Shaping a minibinder against precorrin-2 dehydrogenase

A tryptophan on a beta strand is the landmark of this site on precorrin-2 dehydrogenase from Saccharibacillus. Beside it lie a proline-bearing loop and a short helix rich in alanine and glutamate. The structures and the changes in binding described here are all computed, and none has been checked by experiment.

Target sequence: MTDYMPIMLDVRGMDVLLIGGGKIAGRKARQLAAGGAALTVISPEAGADILELEAAGKLRWIGREASEQDAAGYRLVYAASGDEALNERLAEATRGAGALVNVSSRAEAGNFIHPAVLRRGRLVVAASTSGAGPSAASALIRELDERFGDEYETFVEFLFFMRKQVRQKVEEPEIRHRLMRKLSERAILDQIRKQTFVPWSEAEADAWIAKEREEK

Starting binder, 94 residues: MRELFKALAKYYQKFMKIEGLNSEQKEILYLIFKMAAKDLAKKGLENASKEDLKAIFEKLYEALKSGPFADLENKEEFDRIFEELFEEFEELIE

This is the structural model for those sequences.
């Protein structure tokens, strides 16, 4: 069993290769394009997502069969064709060059995977069962989705705002950490859940920072 | 608009599977359908009218009737797929 290390990858401007033109490839293309990747898709066929994204300038589609040589120069490769032998050769070539490859049909042929994901604005929760089946990871995410609603988007946005205020106004790292820990306690989240929370102004943030830094 | 892209993708795939197409004909099909998709995306951003959509598909019609496809070995299959495309397109625009 592979012991995967979870990371959050910034793909903005990264050269990414996607091999495949079907529905699965289209969803990957949409995610990668939304992340700002410099995305190239090679496939003799293209589904609606790939046609739409290329027409909008969000990816480059090359309408031909791929070969393992097409992986040369890419740091991130998605082998999502229906040709398993081609996917294996792409994975071998990509790993041999020291790059990252995902193989949609057989995760162990590649060296990274995509987890199930819950997103609430800035909040991202990822779940993987490391080969116990994607259905189990998806079920966990659905439970979290039901338990952790839209209030978490508001809460995390508030924390983002306050982190900026604290960094701007407090130079001492240990005081910054203490203040942010206090804000992460459930009081604000409880106010949001009860619909009694009013977003703070900069003046209110300043007053709170001044008060709480003196208390310890 | 999503349904129009689905139709383009479906019929592109059907044309590309016709036996007897040479490499040049396949390249021209690829370029024709990329252009049609680009035209749809541009007009979708501008809130296209029925007339705009009809103009896009008339352009696609003329390109597919052009000389590169006039003397196909499997012309009958090409013409059948061609008719299916424009029947479905007319339904989607309505």
């Amino acid at each position: 069993m592979t012991d995967y290390m979870p990371i959050m990858l910034d793909v903005r401007g990264m050269d990414v290769l996607l091999i495949g033109g079907g529905k699965i490839a289209g969803r990957k293309a949409r995610q990668l394009a939304a992340g700002g990747a410099a995305l190239t898709v090679i496939s003799p066929e293209a589904g609606a997502d790939i046609l739409e994204l290329e027409a909008a300038g969000k990816l480059r589609w090359i309408g031909r069969e791929a070969s393992e040589q097409d992986a040369a120069g890419y740091r991130l490769v998605y082998a999502a064709s229906g040709d398993e032998a081609l996917n294996e050769r792409l994975a071998e070539a990509t790993r041999g060059a020291g790059a990252l490859v995902n193989v949609s049909s057989r995760a162990e042929a590649g060296n990274f995977i995509h987890p199930a994901v819950l997103r609430r604005g800035r909040l991202v929760v990822a779940a993987s069962t490391s080969g116990a089946g994607p259905s189990a990871a998806s079920a966990l995410i659905r439970e979290l989705d039901e338990r952790f609603g839209d209030e978490y988007e508001t809460f995390v946005e508030f924390l983002f705002f306050m982190r900026k205020q604290v960094r701007q106004k407090v130079e001492e790292p240990e005081i910054r950490h203490r203040l942010m820990r206090k804000l992460s306690e459930r009081a604000i989240l409880d106010q949001i859940r009860k619909q009694t929370f009013v977003p703070w102004s900069e003046a209110e943030a300043d007053a709170w920072i001044a008060k709480e830094r003196e208390e310890k | 608009m999503r349904e129009l892209f689905k139709a383009l993708a479906k019929y592109y795939q059907k044309f590309m599977k016709i036996e007897g197409l040479n490499s040049e004909q396949k390249e021209i099909l690829y370029l024709i359908f990329k252009m049609a998709a680009k035209d749809l995306a541009k007009k979708g951003l501008e809130n296209a009218s029925k007339e705009d959509l009809k103009a896009i598909f008339e352009k696609l019609y003329e390109a597919l009737k052009s000389g590169p496809f006039a003397d196909l070995e499997n012309k009958e299959e090409f013409d059948r797929i061609f008719e299916e495309l424009f029947e479905e397109f007319e339904e989607l625009i309505e």

The binder presents two helices. On the first, Arg2 forms salt bridges with target Asp49 and Glu52, Phe5 rests on Leu51 and Glu52, Ala9 on Gly47 and Ala48, and Gln13 on Glu45. Tyr12 hydrogen-bonds to the backbone of target Pro44 and touches the tryptophan, Trp61. On the second helix, Tyr30 and Lys34 also meet Trp61, Lys34 pairs with target Glu54, and Ala41 lies against Ala55. Each step makes replacements in the best design so far and is compared with it.

The first step, Q13K/A37T, reduces predicted binding and is set aside. Binder Gln13 lay against target Glu45, while Ala37 grazed Leu51 and Ala55. The variant cannot be placed reliably on the target. A branched threonine may fit poorly where alanine sat, but the paired replacements leave the cause open.

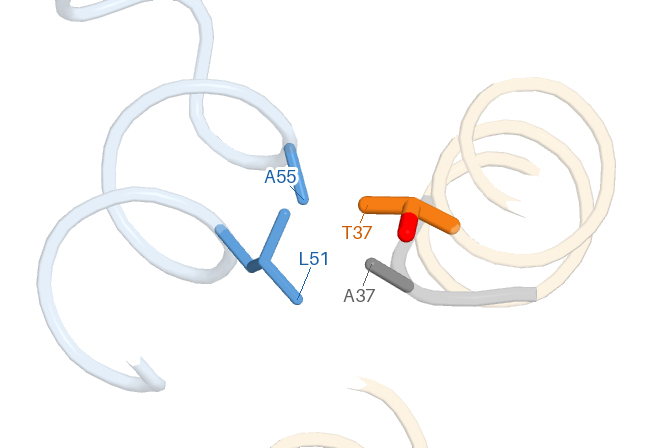
A37T beside target Leu51 and Ala55, with the old side chain in gray, the new one in orange and target residues in blue. In every panel, a dashed line is a polar contact in that particular model; the description keeps to bonds found in a majority of the models.

With M16R, computed binding goes up, and the replacement is kept. Met16, on the binder's first helix, had no lasting contact with the target, whereas arginine lies against Pro44. Its long side chain probably extends the interface by covering part of the proline ring.

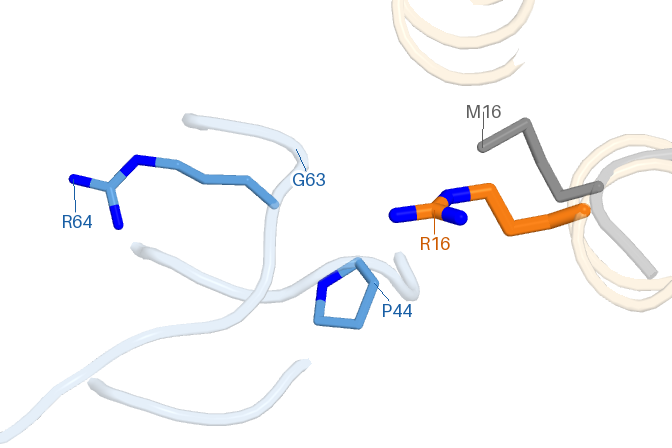
M16R with target Pro44, Gly63 and Arg64.

A37E is predicted to bind far more weakly and is discarded. Ala37, on the second helix, rested on target Leu51, and with glutamate no dependable binding mode emerges. A larger, charged group is likely to suit this nonpolar contact poorly, especially with target Glu52 and Glu54 nearby.

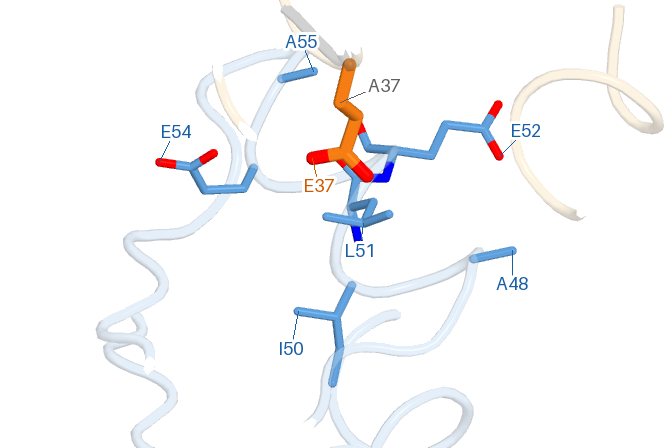
A37E overlaid on the earlier pose, near target Leu51, Glu52, Glu54 and Ala55.

Y30S leaves predicted binding essentially unchanged, so tyrosine stays. Binder Tyr30 hydrogen-bonded to the backbone of target Trp61 and covered Trp61, Ile62 and Gly63. Serine keeps only the packing against Trp61, while binder Lys34 gains contact with that residue. The tyrosine appears dispensable, perhaps because its neighbor compensates.

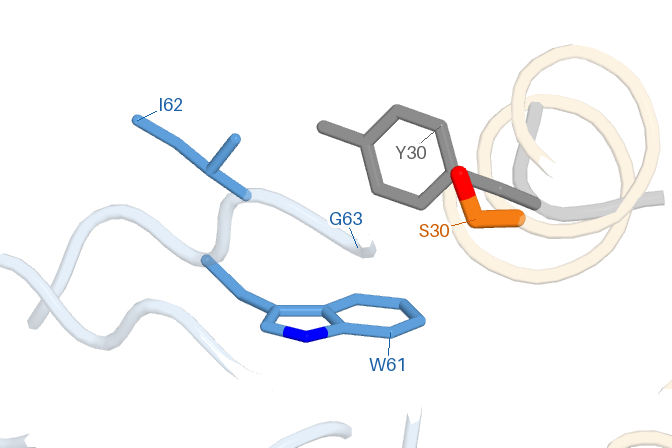
Y30S beside target Trp61, Ile62 and Gly63.

After K34A, computed binding falls sharply, and lysine is retained. Binder Lys34 lay along target Glu54, formed a salt bridge with it and hydrogen-bonded to the Trp61 backbone. Alanine has neither the reach nor the charge for these interactions, which plausibly explains why the variant finds no convincing pose.

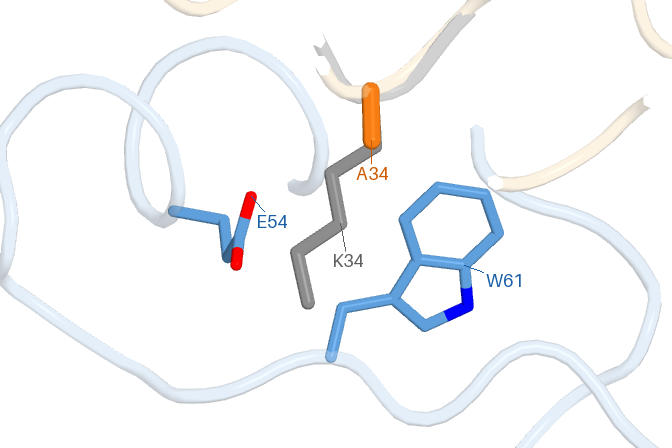
K34A overlaid on the earlier pose, with target Glu54 and Trp61.

Q13R makes no appreciable difference to predicted binding and is not adopted. In the best design so far, Gln13 only brushes target Glu45, whereas arginine packs against it and forms a salt bridge. An exposed ion pair may repay little more than the cost of shedding water and ordering a flexible side chain.

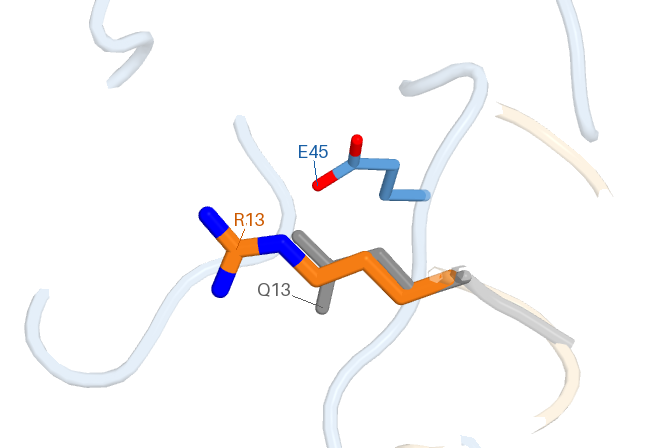
Q13R with target Glu45.

A9Y is far inferior by the score and is dropped. Binder Ala9 sat against target Gly47 and Ala48, where the loop enters the helix. Such small residues let the backbones approach closely, probably leaving no room for an aromatic ring. The variant has no reliable pose.

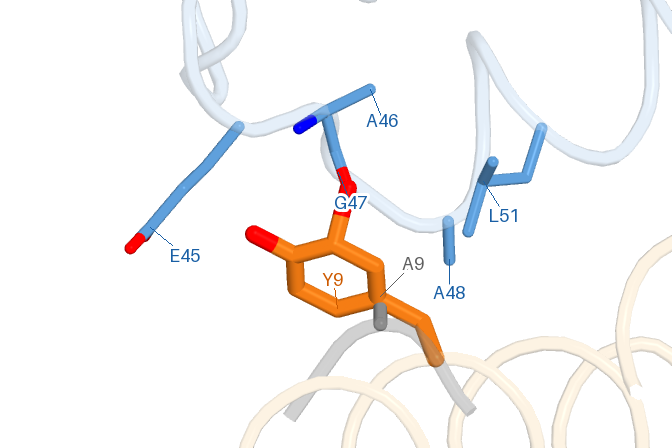
A9Y near target Glu45, Ala46, Gly47, Ala48 and Leu51.

For R2F/A9L, predicted binding is much weaker, and neither replacement is kept. Phenylalanine cannot make the salt bridges of Arg2 to target Asp49 and Glu52, although it removes a like-charge approach to target Arg30. Leucine adds bulk where Ala9 met Gly47 and Ala48. Crowding would agree with the A9Y result, but either replacement could account for the uncertain placement of this variant.

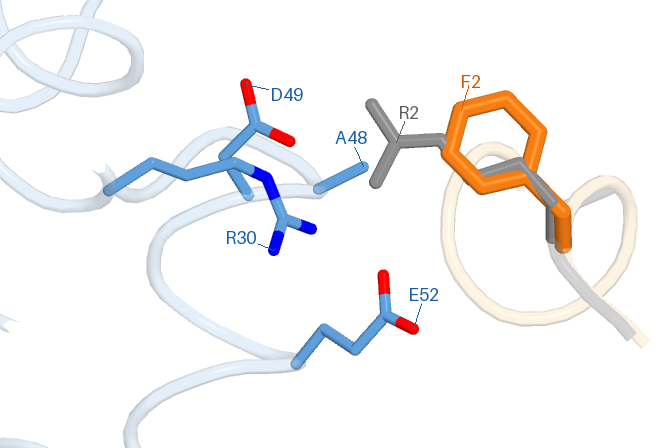
R2F overlaid on the earlier pose, with target Arg30, Ala48, Asp49 and Glu52.

F5I/A37R greatly reduces predicted binding and is also set aside. Binder Phe5 covered target Leu51 and Glu52, and Ala37 touched Leu51, but the variant yields no trustworthy complex. Isoleucine lacks the broad face of the ring, and arginine may be too large for position 37. Their effects cannot be separated, although threonine, glutamate and arginine at 37 have all accompanied weaker predicted binding.

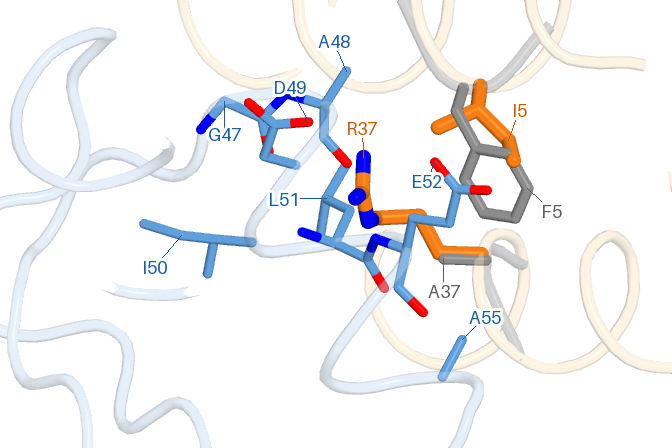
F5I/A37R overlaid on the earlier pose, along target Gly47 to Glu52 and Ala55.

K6V/A41Y is predicted to bind far more tightly and becomes the best design so far. Binder Lys6 scarcely reached target Ala48, whereas valine packs against it. On the second helix, Ala41 touched Ala55, and tyrosine spreads over both Ala55 and Ala56. Covering these small nonpolar residues plausibly drives the gain, which comes even though Lys34 loses its hydrogen bond to the Trp61 backbone. The share due to each replacement is unknown.

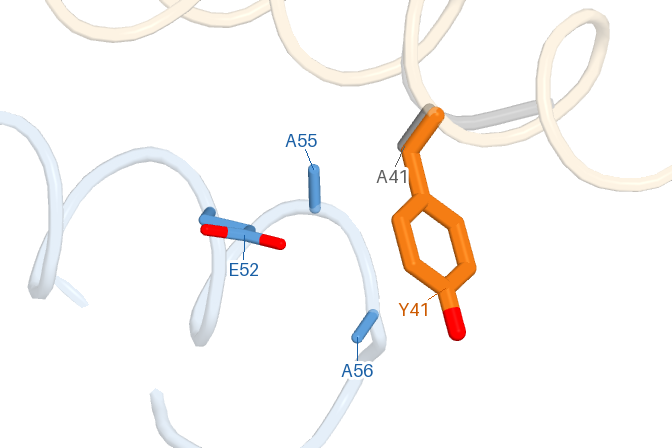
A41Y with target Glu52, Ala55 and Ala56.

With R2Q/R16V, computed binding goes down, so both arginines stay. Gln2 only skims target Ala48, Asp49 and Glu52, without the former salt bridges, and Val16 no longer holds contact with Pro44. The loss at position 16 fits the earlier benefit of arginine there, but the lost charge at position 2 may also contribute.

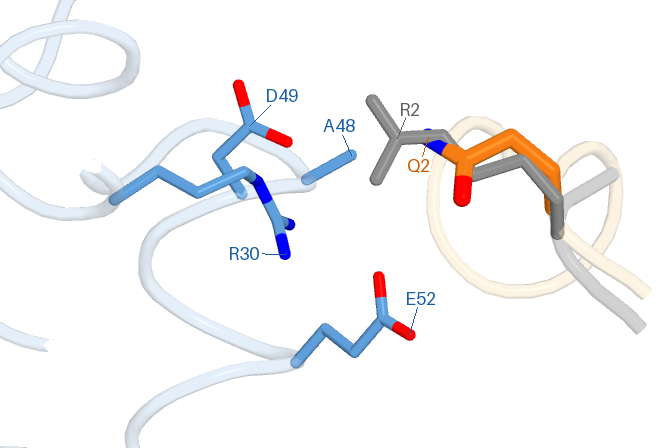
R2Q with target Arg30, Ala48, Asp49 and Glu52.

Y30V/K38R improves predicted binding, and both replacements are carried forward. Valine gives up the tyrosine's backbone hydrogen bond and its contact with target Ile62, but still packs against Trp61 and Gly63. Lys38 hardly touched target Ala55, whereas arginine lies against it and forms a salt bridge with Glu54. Elsewhere in the binder, Arg16 gains a hydrogen bond to the Gly63 backbone, and Lys34 packs against Trp61 and recovers its backbone hydrogen bond. The smaller valine may let these neighbors settle, though neither replacement is tested alone.

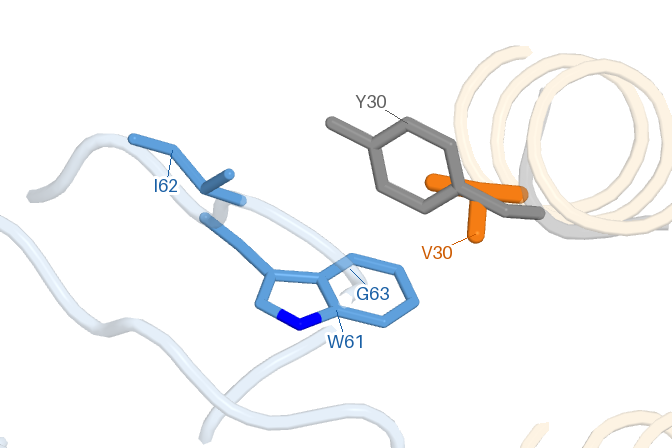
Y30V beside target Trp61, Ile62 and Gly63.

Predicted binding is about the same after S23D/I28A, and the pair is not taken up. Both positions belong to the binder's second helix, and neither makes sustained contact with the target before or after, consistent with the lack of effect.

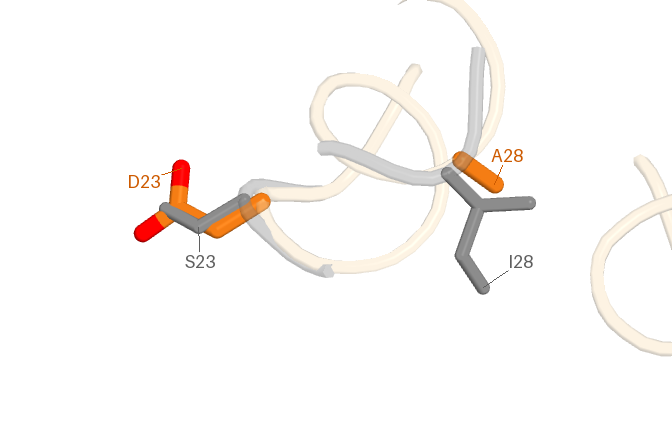
S23D/I28A, with no target residue close enough to be drawn.

K34E makes predicted binding much weaker and is rejected. Binder Lys34 packed against target Glu54 and Trp61, pairing with the acid and donating a hydrogen bond to the tryptophan backbone. Glutamate can supply neither polar interaction and probably repels Glu54. No credible pose remains.

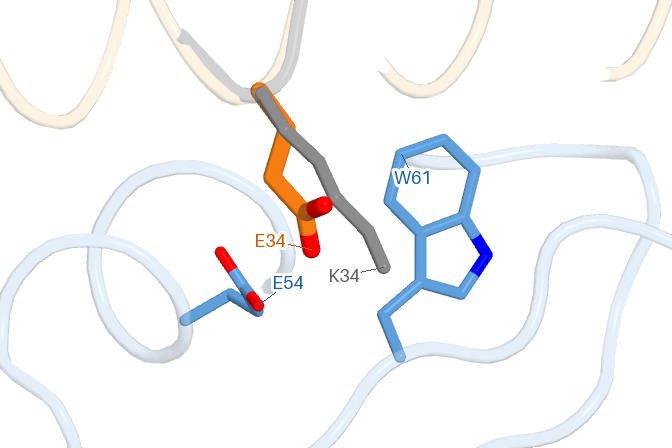
K34E overlaid on the earlier pose, with target Glu54 and Trp61.

For F5Y/K34M, computed binding drops steeply, and the best design so far stands. Tyrosine adds a hydroxyl to the ring that rested on target Glu52. Methionine resembles Lys34 in shape but lacks the charged amino group that engaged Glu54 and Trp61. The variant cannot be positioned with confidence. The missing amino group would fit the alanine and glutamate results, although Tyr5 may share responsibility.

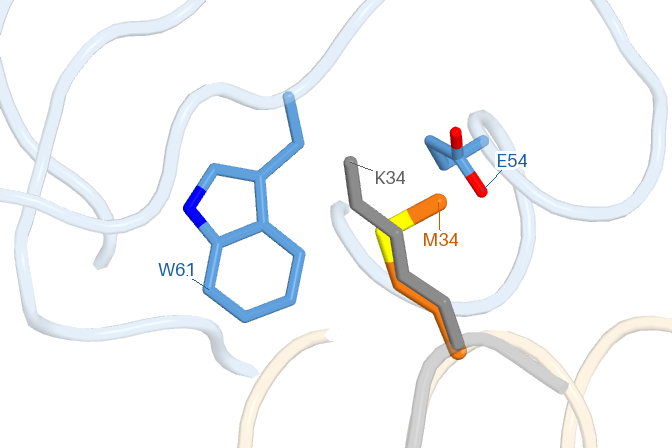
K34M overlaid on the earlier pose, with target Glu54 and Trp61.

The best design overall carries K6V/M16R/Y30V/K38R/A41Y. It is predicted to bind far more tightly than the starting binder, and its interface is modelled with confidence.

Final binder: MRELFVALAKYYQKFRKIEGLNSEQKEILVLIFKMAARDLYKKGLENASKEDLKAIFEKLYEALKSGPFADLENKEEFDRIFEELFEEFEELIE

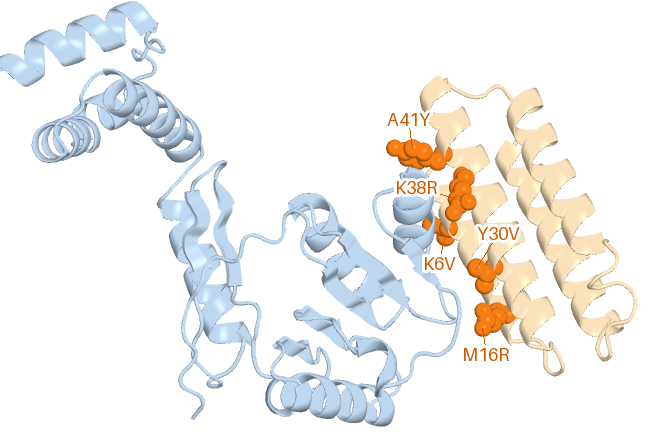
The whole final complex, with the target in pale blue, the binder in pale orange and side chains that differ from the start as orange spheres.

For this target, the predictions favor lysine at binder position 34, linking target Glu54 to the Trp61 backbone, and alanine at positions 9 and 37, where space seems tight against Gly47, Ala48 and Leu51. Arginine suits position 16, reaching Pro44 and the Gly63 backbone. Phe5 on Glu52 and Tyr12 on Pro44, Glu45 and Trp61 persist throughout, although Phe5 is changed only in pairs and Tyr12 never.

The predictions also favor two combinations: valine at 6 with tyrosine at 41, whose ring covers target Ala55 and Ala56, and valine at 30 against Trp61 with arginine at 38 against Glu54. An added salt bridge from position 13 to Glu45 brings no evident benefit. They weigh against bulk at 9, a larger or charged residue at 37, and any loss of the positive charge at 34.